# Editing a minibinder against an OmpR/PhoB-type domain

The target was an OmpR/PhoB-type domain-containing protein from Bacillota.

Target sequence: MKELLARIRAMTRETTAGQDSILRVGNVRLNRATNELSSPDGSFHLTNKEFQMMEYLMSHPKHLISTERFMEKIWGFDSKAEINVVWVYISYLRKKLEALDADVQIKAARNAGYFLEVKA

Starting minibinder: QSLIEIQTRRANRIIEEAERAGPSNEEIAENAKTLLRILRRIKAEENGEEVEEEDDALAGFSVDDAAWMLKDLRAALAEALAEAAEELSQ

Modelled complex:
Amino acid sequence: MKELLARIRAMTRETTAGQDSILRVGNVRLNRATNELSSPDGSFHLTNKEFQMMEYLMSHPKHLISTERFMEKIWGFDSKAEINVVWVYISYLRKKLEALDADVQIKAARNAGYFLEVKA
Amino acid sequence: QSLIEIQTRRANRIIEEAERAGPSNEEIAENAKTLLRILRRIKAEENGEEVEEEDDALAGFSVDDAAWMLKDLRAALAEALAEAAEELSQ
């Protein structure tokens, strides 16, 4: 019983932390407790990789994150990078941001990586 | 002709344009090659063919997903070409 209660408290702790569980950039919100990306126009539940990438971008708005840094942080050594999976997931996130009518965009810095910015 | 074939030809053109424009566009060409692998997997699934093990991570993509990814890649190439043209105009 005690171990079960501790697990339940750990599972719910992030929702009780309030505002620290929600990242906000522009009109977009990311709920760290539920993996939901939302705007006034809707929401998506992100997969684990999508969530980790979007969280990384939203935690460092305007800061360039290299393709290699994404690969190391999110995929590690178990990914044999014959496939550019970073770009695949960036494309998915861009598609979802468009569907949300987001006022943020993921920009590429040529030959370097990606960063999140609020559209002009 | 099928939507897969159309997107395949467009992805090959992006590779050619990126490679011709110089080594600074290698990432665009590599992304286009990844898109070609996605299209190959979609076609194999439509035809009921076996899929190569290295392409297992590409399951679940649709033609609409591939079209969106191509749109994203064409925008990246257009931006790269515009930057190159601006540099040459100095």

All structures, and all judgments of whether an edit strengthened, weakened or preserved binding, were computed rather than measured.

## The binder's long loop and neighboring helices

The first edit, D56P, fell in the binder loop between helices 2 and 3, where D56 had no lasting contact with the target. Carrying it, the modelled complex appeared more stable than the starting one, and the variant became the current lead, the base for further edits. P56 made no contact either, but binder A57 now rested on target V85 and the binder's S24 backbone bonded to target R110, while binder L35 left target W87. Proline may have stiffened the loop in a useful shape.

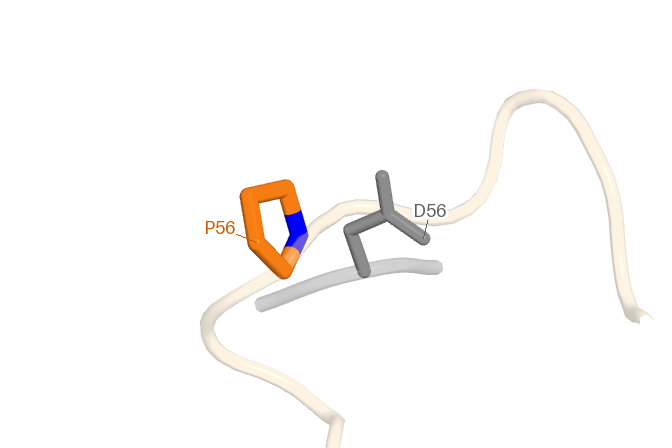
D56P, with the old binder laid onto the new pose, the old side chain gray and the new orange; target residues, blue in close-ups, are too distant to appear here. Throughout, dashed lines are the polar contacts of just the one model drawn; the discussion ignores those that don't recur across predictions.

A57I enlarged the binder alanine that lay against target V85. Binding was expected to be far weaker than the current lead's. No reliable pose emerged, perhaps because a bulky, branched hydrocarbon did not suit this spot.

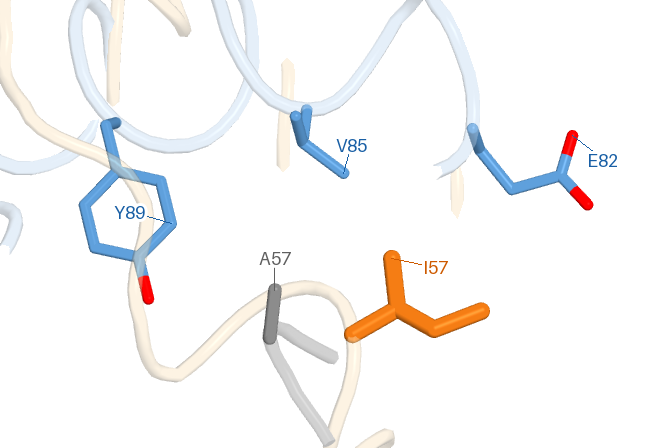
A57I laid onto the earlier pose, near target E82, V85 and Y89.

E27L replaced a glutamate in binder helix 2 that hydrogen-bonded to the backbone of target N111. The computed verdict was strongly detrimental. The binder could not be placed with confidence, plausibly because leucine's side chain cannot form that bond.

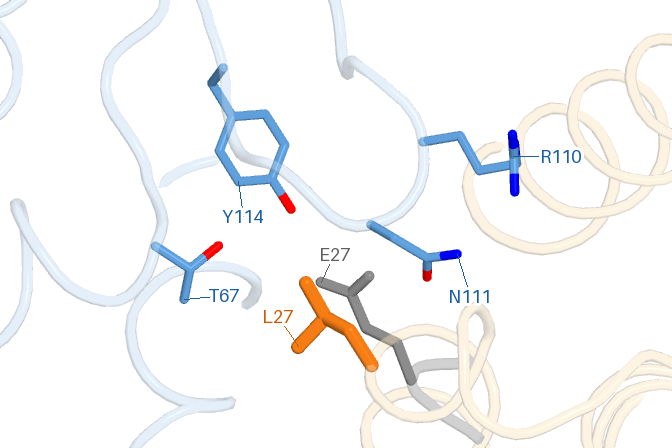
E27L beside target T67, R110, N111 and Y114.

E30T, I38M, M69L and D72Q came together. Binder E30 had grazed target N84, binder I38 and M69 had leaned on target V88 and W87 respectively, and binder D72 had bonded to target S91 and paired with R94. The predicted outcome was a steep decline in binding. No dependable pose remained; losing the charge of D72 was one possible cause, but no edit was isolated.

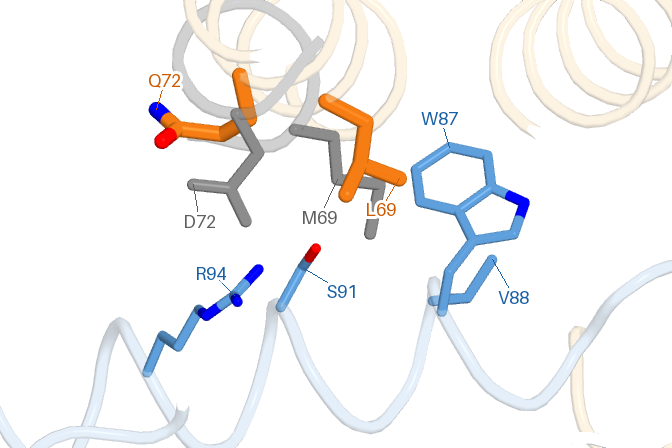
M69L and D72Q with target W87, V88, S91 and R94.

## Around target K49 and R110

A57D put a carboxylate in place of the binder methyl group touching target V85. With this edit, the modelled complex appeared far more stable, and the variant became the current lead. D57 formed a salt bridge with target K49, hydrogen-bonded to target W75 and Y89, and nestled against both rings and V85. Aspartate probably satisfied polar partners that neither alanine nor isoleucine could use.

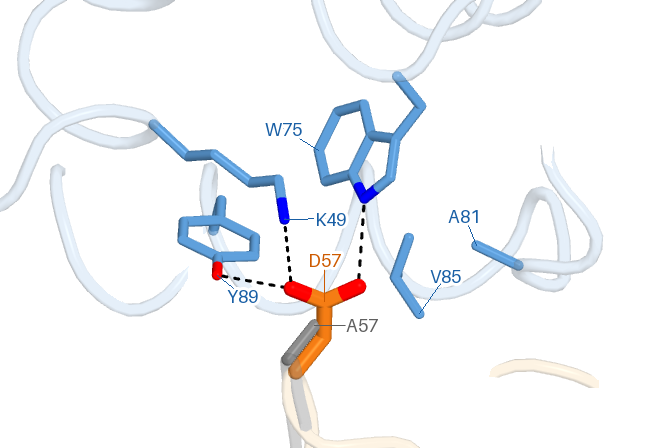
A57D among target K49, W75, V85 and Y89.

A76E changed an alanine in binder helix 3 that had no persistent target partner. For this variant, expected binding was much weaker than the current lead's. E76 found no partner either. Binder N31 lost its bond to target N84 as binder T34 gained one, and binder I38 left target V88. These shifts suggested an indirect effect without explaining its size.

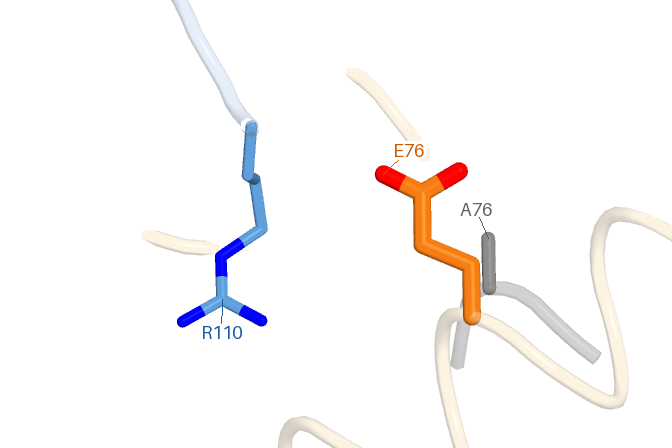
A76E near target R110.

I28A trimmed a residue in binder helix 2 that only brushed target R110. The prediction judged it highly detrimental. A28 fell out of contact, and despite gains elsewhere, binder S24 and E27 lost bonds to target R110 and N111 respectively. Isoleucine may have braced this end of the helix.

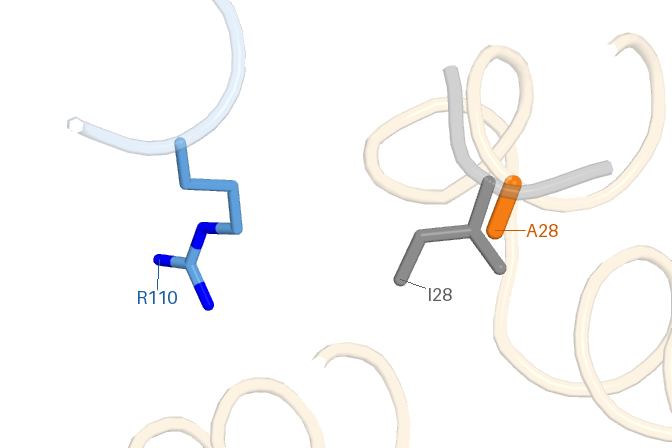
I28A near target R110.

D57V removed the binder carboxylate held by target K49, W75 and Y89. The result was a large drop in predicted binding. Valine still touched target V85 and Y89 but made none of the polar bonds, suggesting that those bonds, more than packing, gave aspartate its advantage.

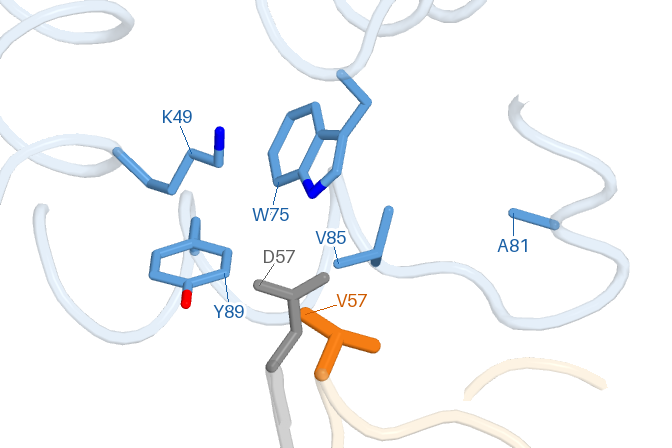
D57V among target K49, W75, V85 and Y89.

The next variant combined N25S, P56D, D57E and R74L. Binder N25 had hydrogen-bonded to target R110 and binder D57 had occupied the site at target K49, while binder P56 and R74 lacked regular partners. Binding was expected to fall far below the current lead's. S25 lost R110, and E57 retained target K49 and W75 but not Y89 or V85. Glutamate may have been too long, though losing the proline or either other edit could also have mattered.

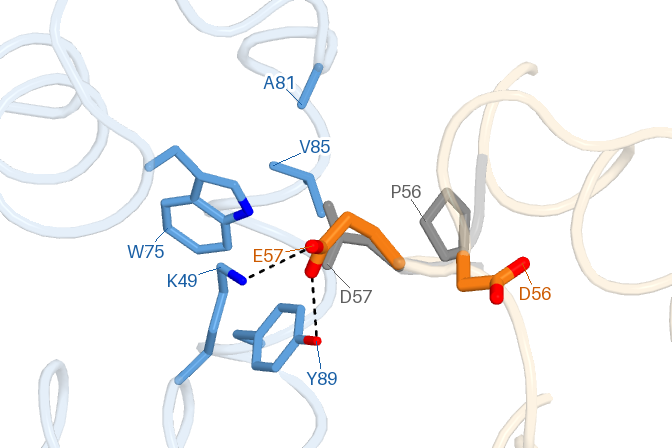
D57E and P56D with target K49, W75, V85 and Y89.

## Binder helix 3 and the surrounding interface

K71R exchanged one positive residue for another in binder helix 3, where K71 had no stable target contact. The modelled complex appeared about as stable as the current lead's, so lysine stayed. R71 formed a salt bridge with target E98, but such pairs often add little when water competes for both charges.

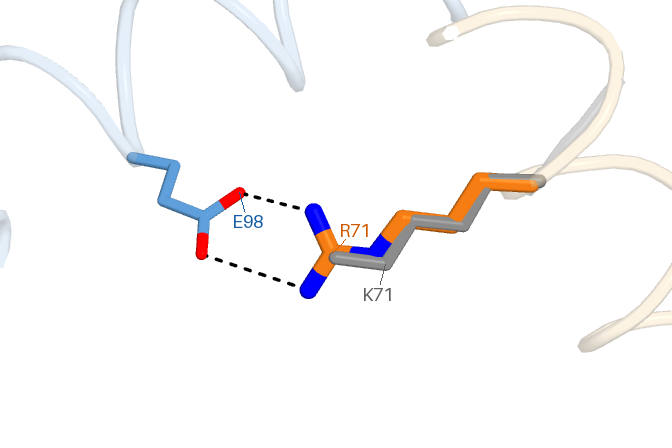
K71R opposite target E98.

E54K, F61Y, W68F and A84D were made together. Binder F61 had lain against target V88 and Y92, and binder W68 against target R94, K95 and E98, with a bond to the target's S91 backbone. Binder E54 and A84 had no steady partners. The computed verdict was beneficial, and all four edits entered the current lead.

Y61 and F68 preserved the aromatic packing, although the S91 bond was lost, as was the bond from binder S24 to target R110. K54 stayed unengaged, while binder D84 and K71 gained salt bridges to target R110 and E98 respectively. The added acid plausibly helped, but its share was not isolated.

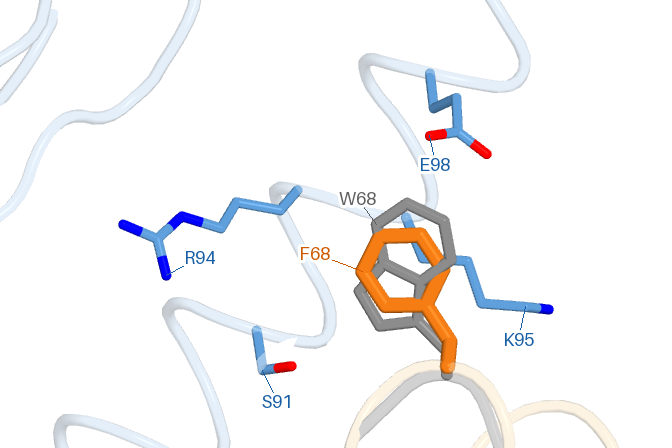
W68F against target S91, R94, K95 and E98.

N25V, E30S, D57Y and D72M altered the binder residues that met, in order, target R110, N84, the K49 site, and the group of W87, S91 and R94. The predicted outcome was a severe decline. No trustworthy pose was found. Removing two well-connected aspartates was a likely cause, though the edits could not be separated.

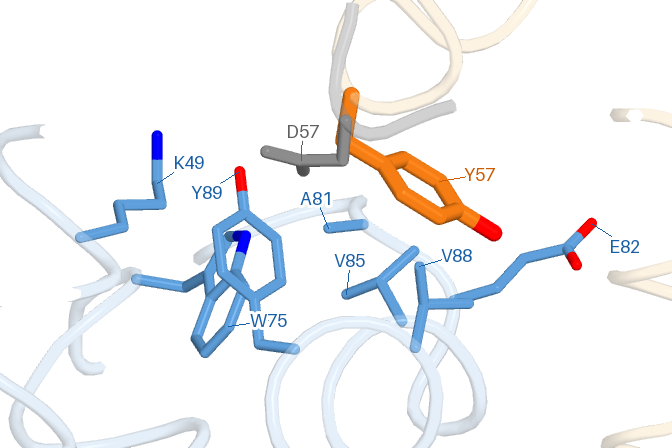
D57Y laid onto the earlier pose, near target K49, W75, V85 and Y89.

Another variant carried N31W, D57W, F68D and A80D. Besides binder D57 at its polar site, binder N31 had engaged target N84 and W87, binder F68 target R94, K95 and E98, and binder A80 target R110. Binding was expected to be far weaker than the current lead's. The binder's placement became uncertain. Crowding by the tryptophans or loss of the F68 ring could each have contributed.

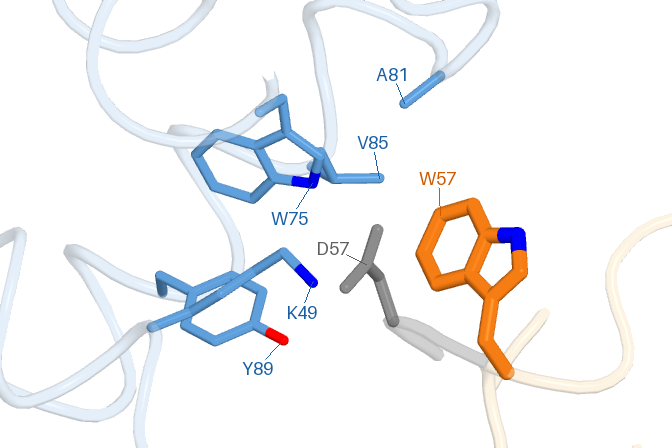
D57W laid onto the earlier pose, near target K49, W75, V85 and Y89.

## Facing target E98 and R110

K71V replaced the binder lysine that now paired with target E98. Carrying valine, the modelled complex appeared much less stable than the current lead's. V71 had no lasting target contact. Since gaining this bridge with arginine had earlier changed little, its loss may not have been the whole cause; valine also sits poorly in helices.

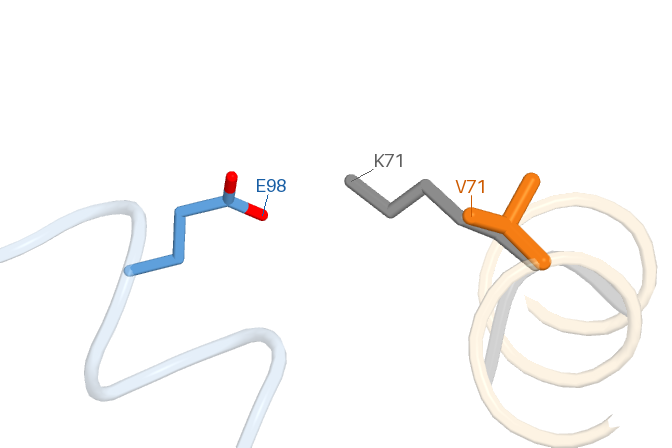
K71V opposite target E98.

D84Y swapped a binder aspartate, salt-bridged to target R110, for an aromatic residue. Expected binding was far weaker than the current lead's. Y84 did not hold on to the target, which supported the idea that a negative charge was useful here.

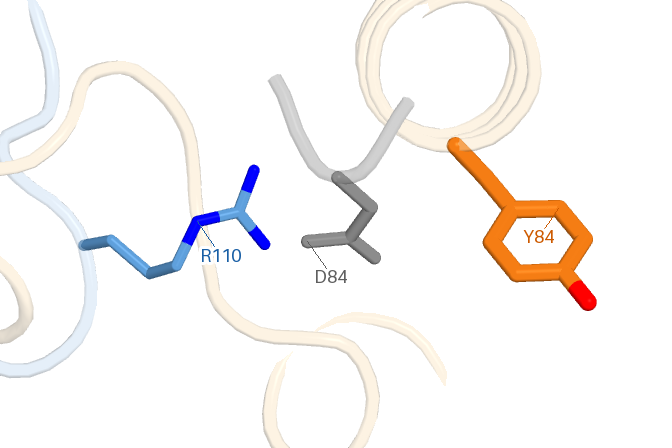
D84Y near target R110.

K71R was tried again, this time with binder K71 already bridging to target E98. The prediction found it inconsequential, and lysine was retained. Arginine kept the bridge, suggesting that either long, positive side chain could serve.

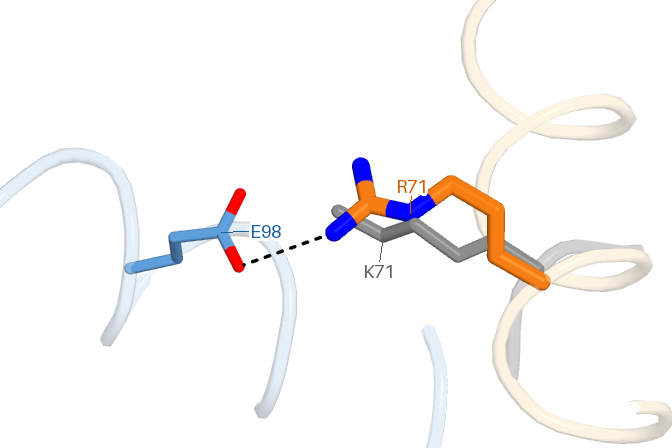
K71R with target E98.

N25H, K33R, I38V and I42V were combined. Binder N25 had bonded to target R110 and binder I38 had rested on target V88, while binder K33 and I42 had no consistent target contacts. The outcome was a sharp decline in predicted binding. H25 only skimmed R110, V38 lost V88, and R33 and V42 remained unengaged. Binder E27 and D72 also lost bonds to target N111 and W87. The shorter valines may have loosened helix 2, but no single edit could be blamed.

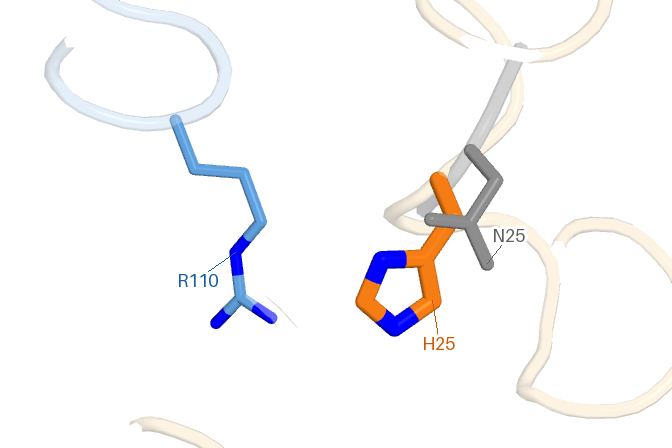
N25H near target R110.

## The interface as a whole

The best design carried E54K, D56P, A57D, F61Y, W68F and A84D. It had a confidently modelled interface and was predicted to bind far better than the start.

Final minibinder: QSLIEIQTRRANRIIEEAERAGPSNEEIAENAKTLLRILRRIKAEENGEEVEEKDPDLAGYSVDDAAFMLKDLRAALAEALAEDAEELSQ

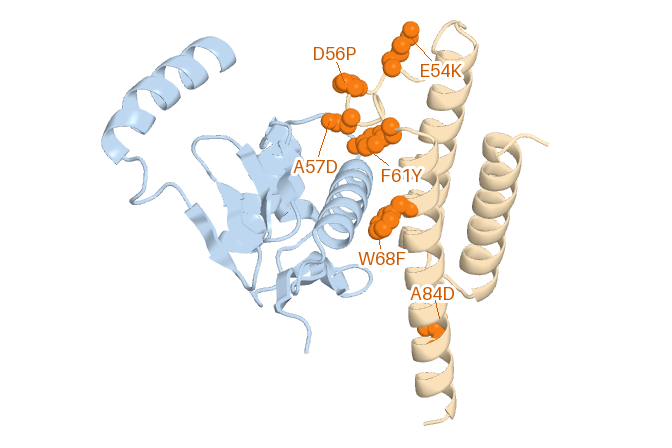
The final complex, with the target pale blue, the binder pale orange and side chains that differ from the start as orange spheres.

The predictions most clearly favored aspartate at binder position 57, meeting target K49, W75 and Y89, with proline just before it. In the center, the preferred design set hydrophobic binder I38, M69 and L73 against target W87 and V88, with aromatic rings at binder positions 61 and 68. Binder N31 bonded to target N84, and binder R37, D65 and D72 paired with target E82, K95 and R94 respectively, though these were never tested singly.

The predictions also favored lysine or arginine at binder position 71, opposite target E98. Around target R110 and N111, they favored acidic binder E27 and D84, supported by I28 and accompanied by N25 and E83. They disfavored branched hydrophobic residues at binder position 57, and possibly any larger side chain there, as well as an acid at 76, alanine at 28, and hydrophobic or aromatic replacements for the charges at 27, 71 and 84.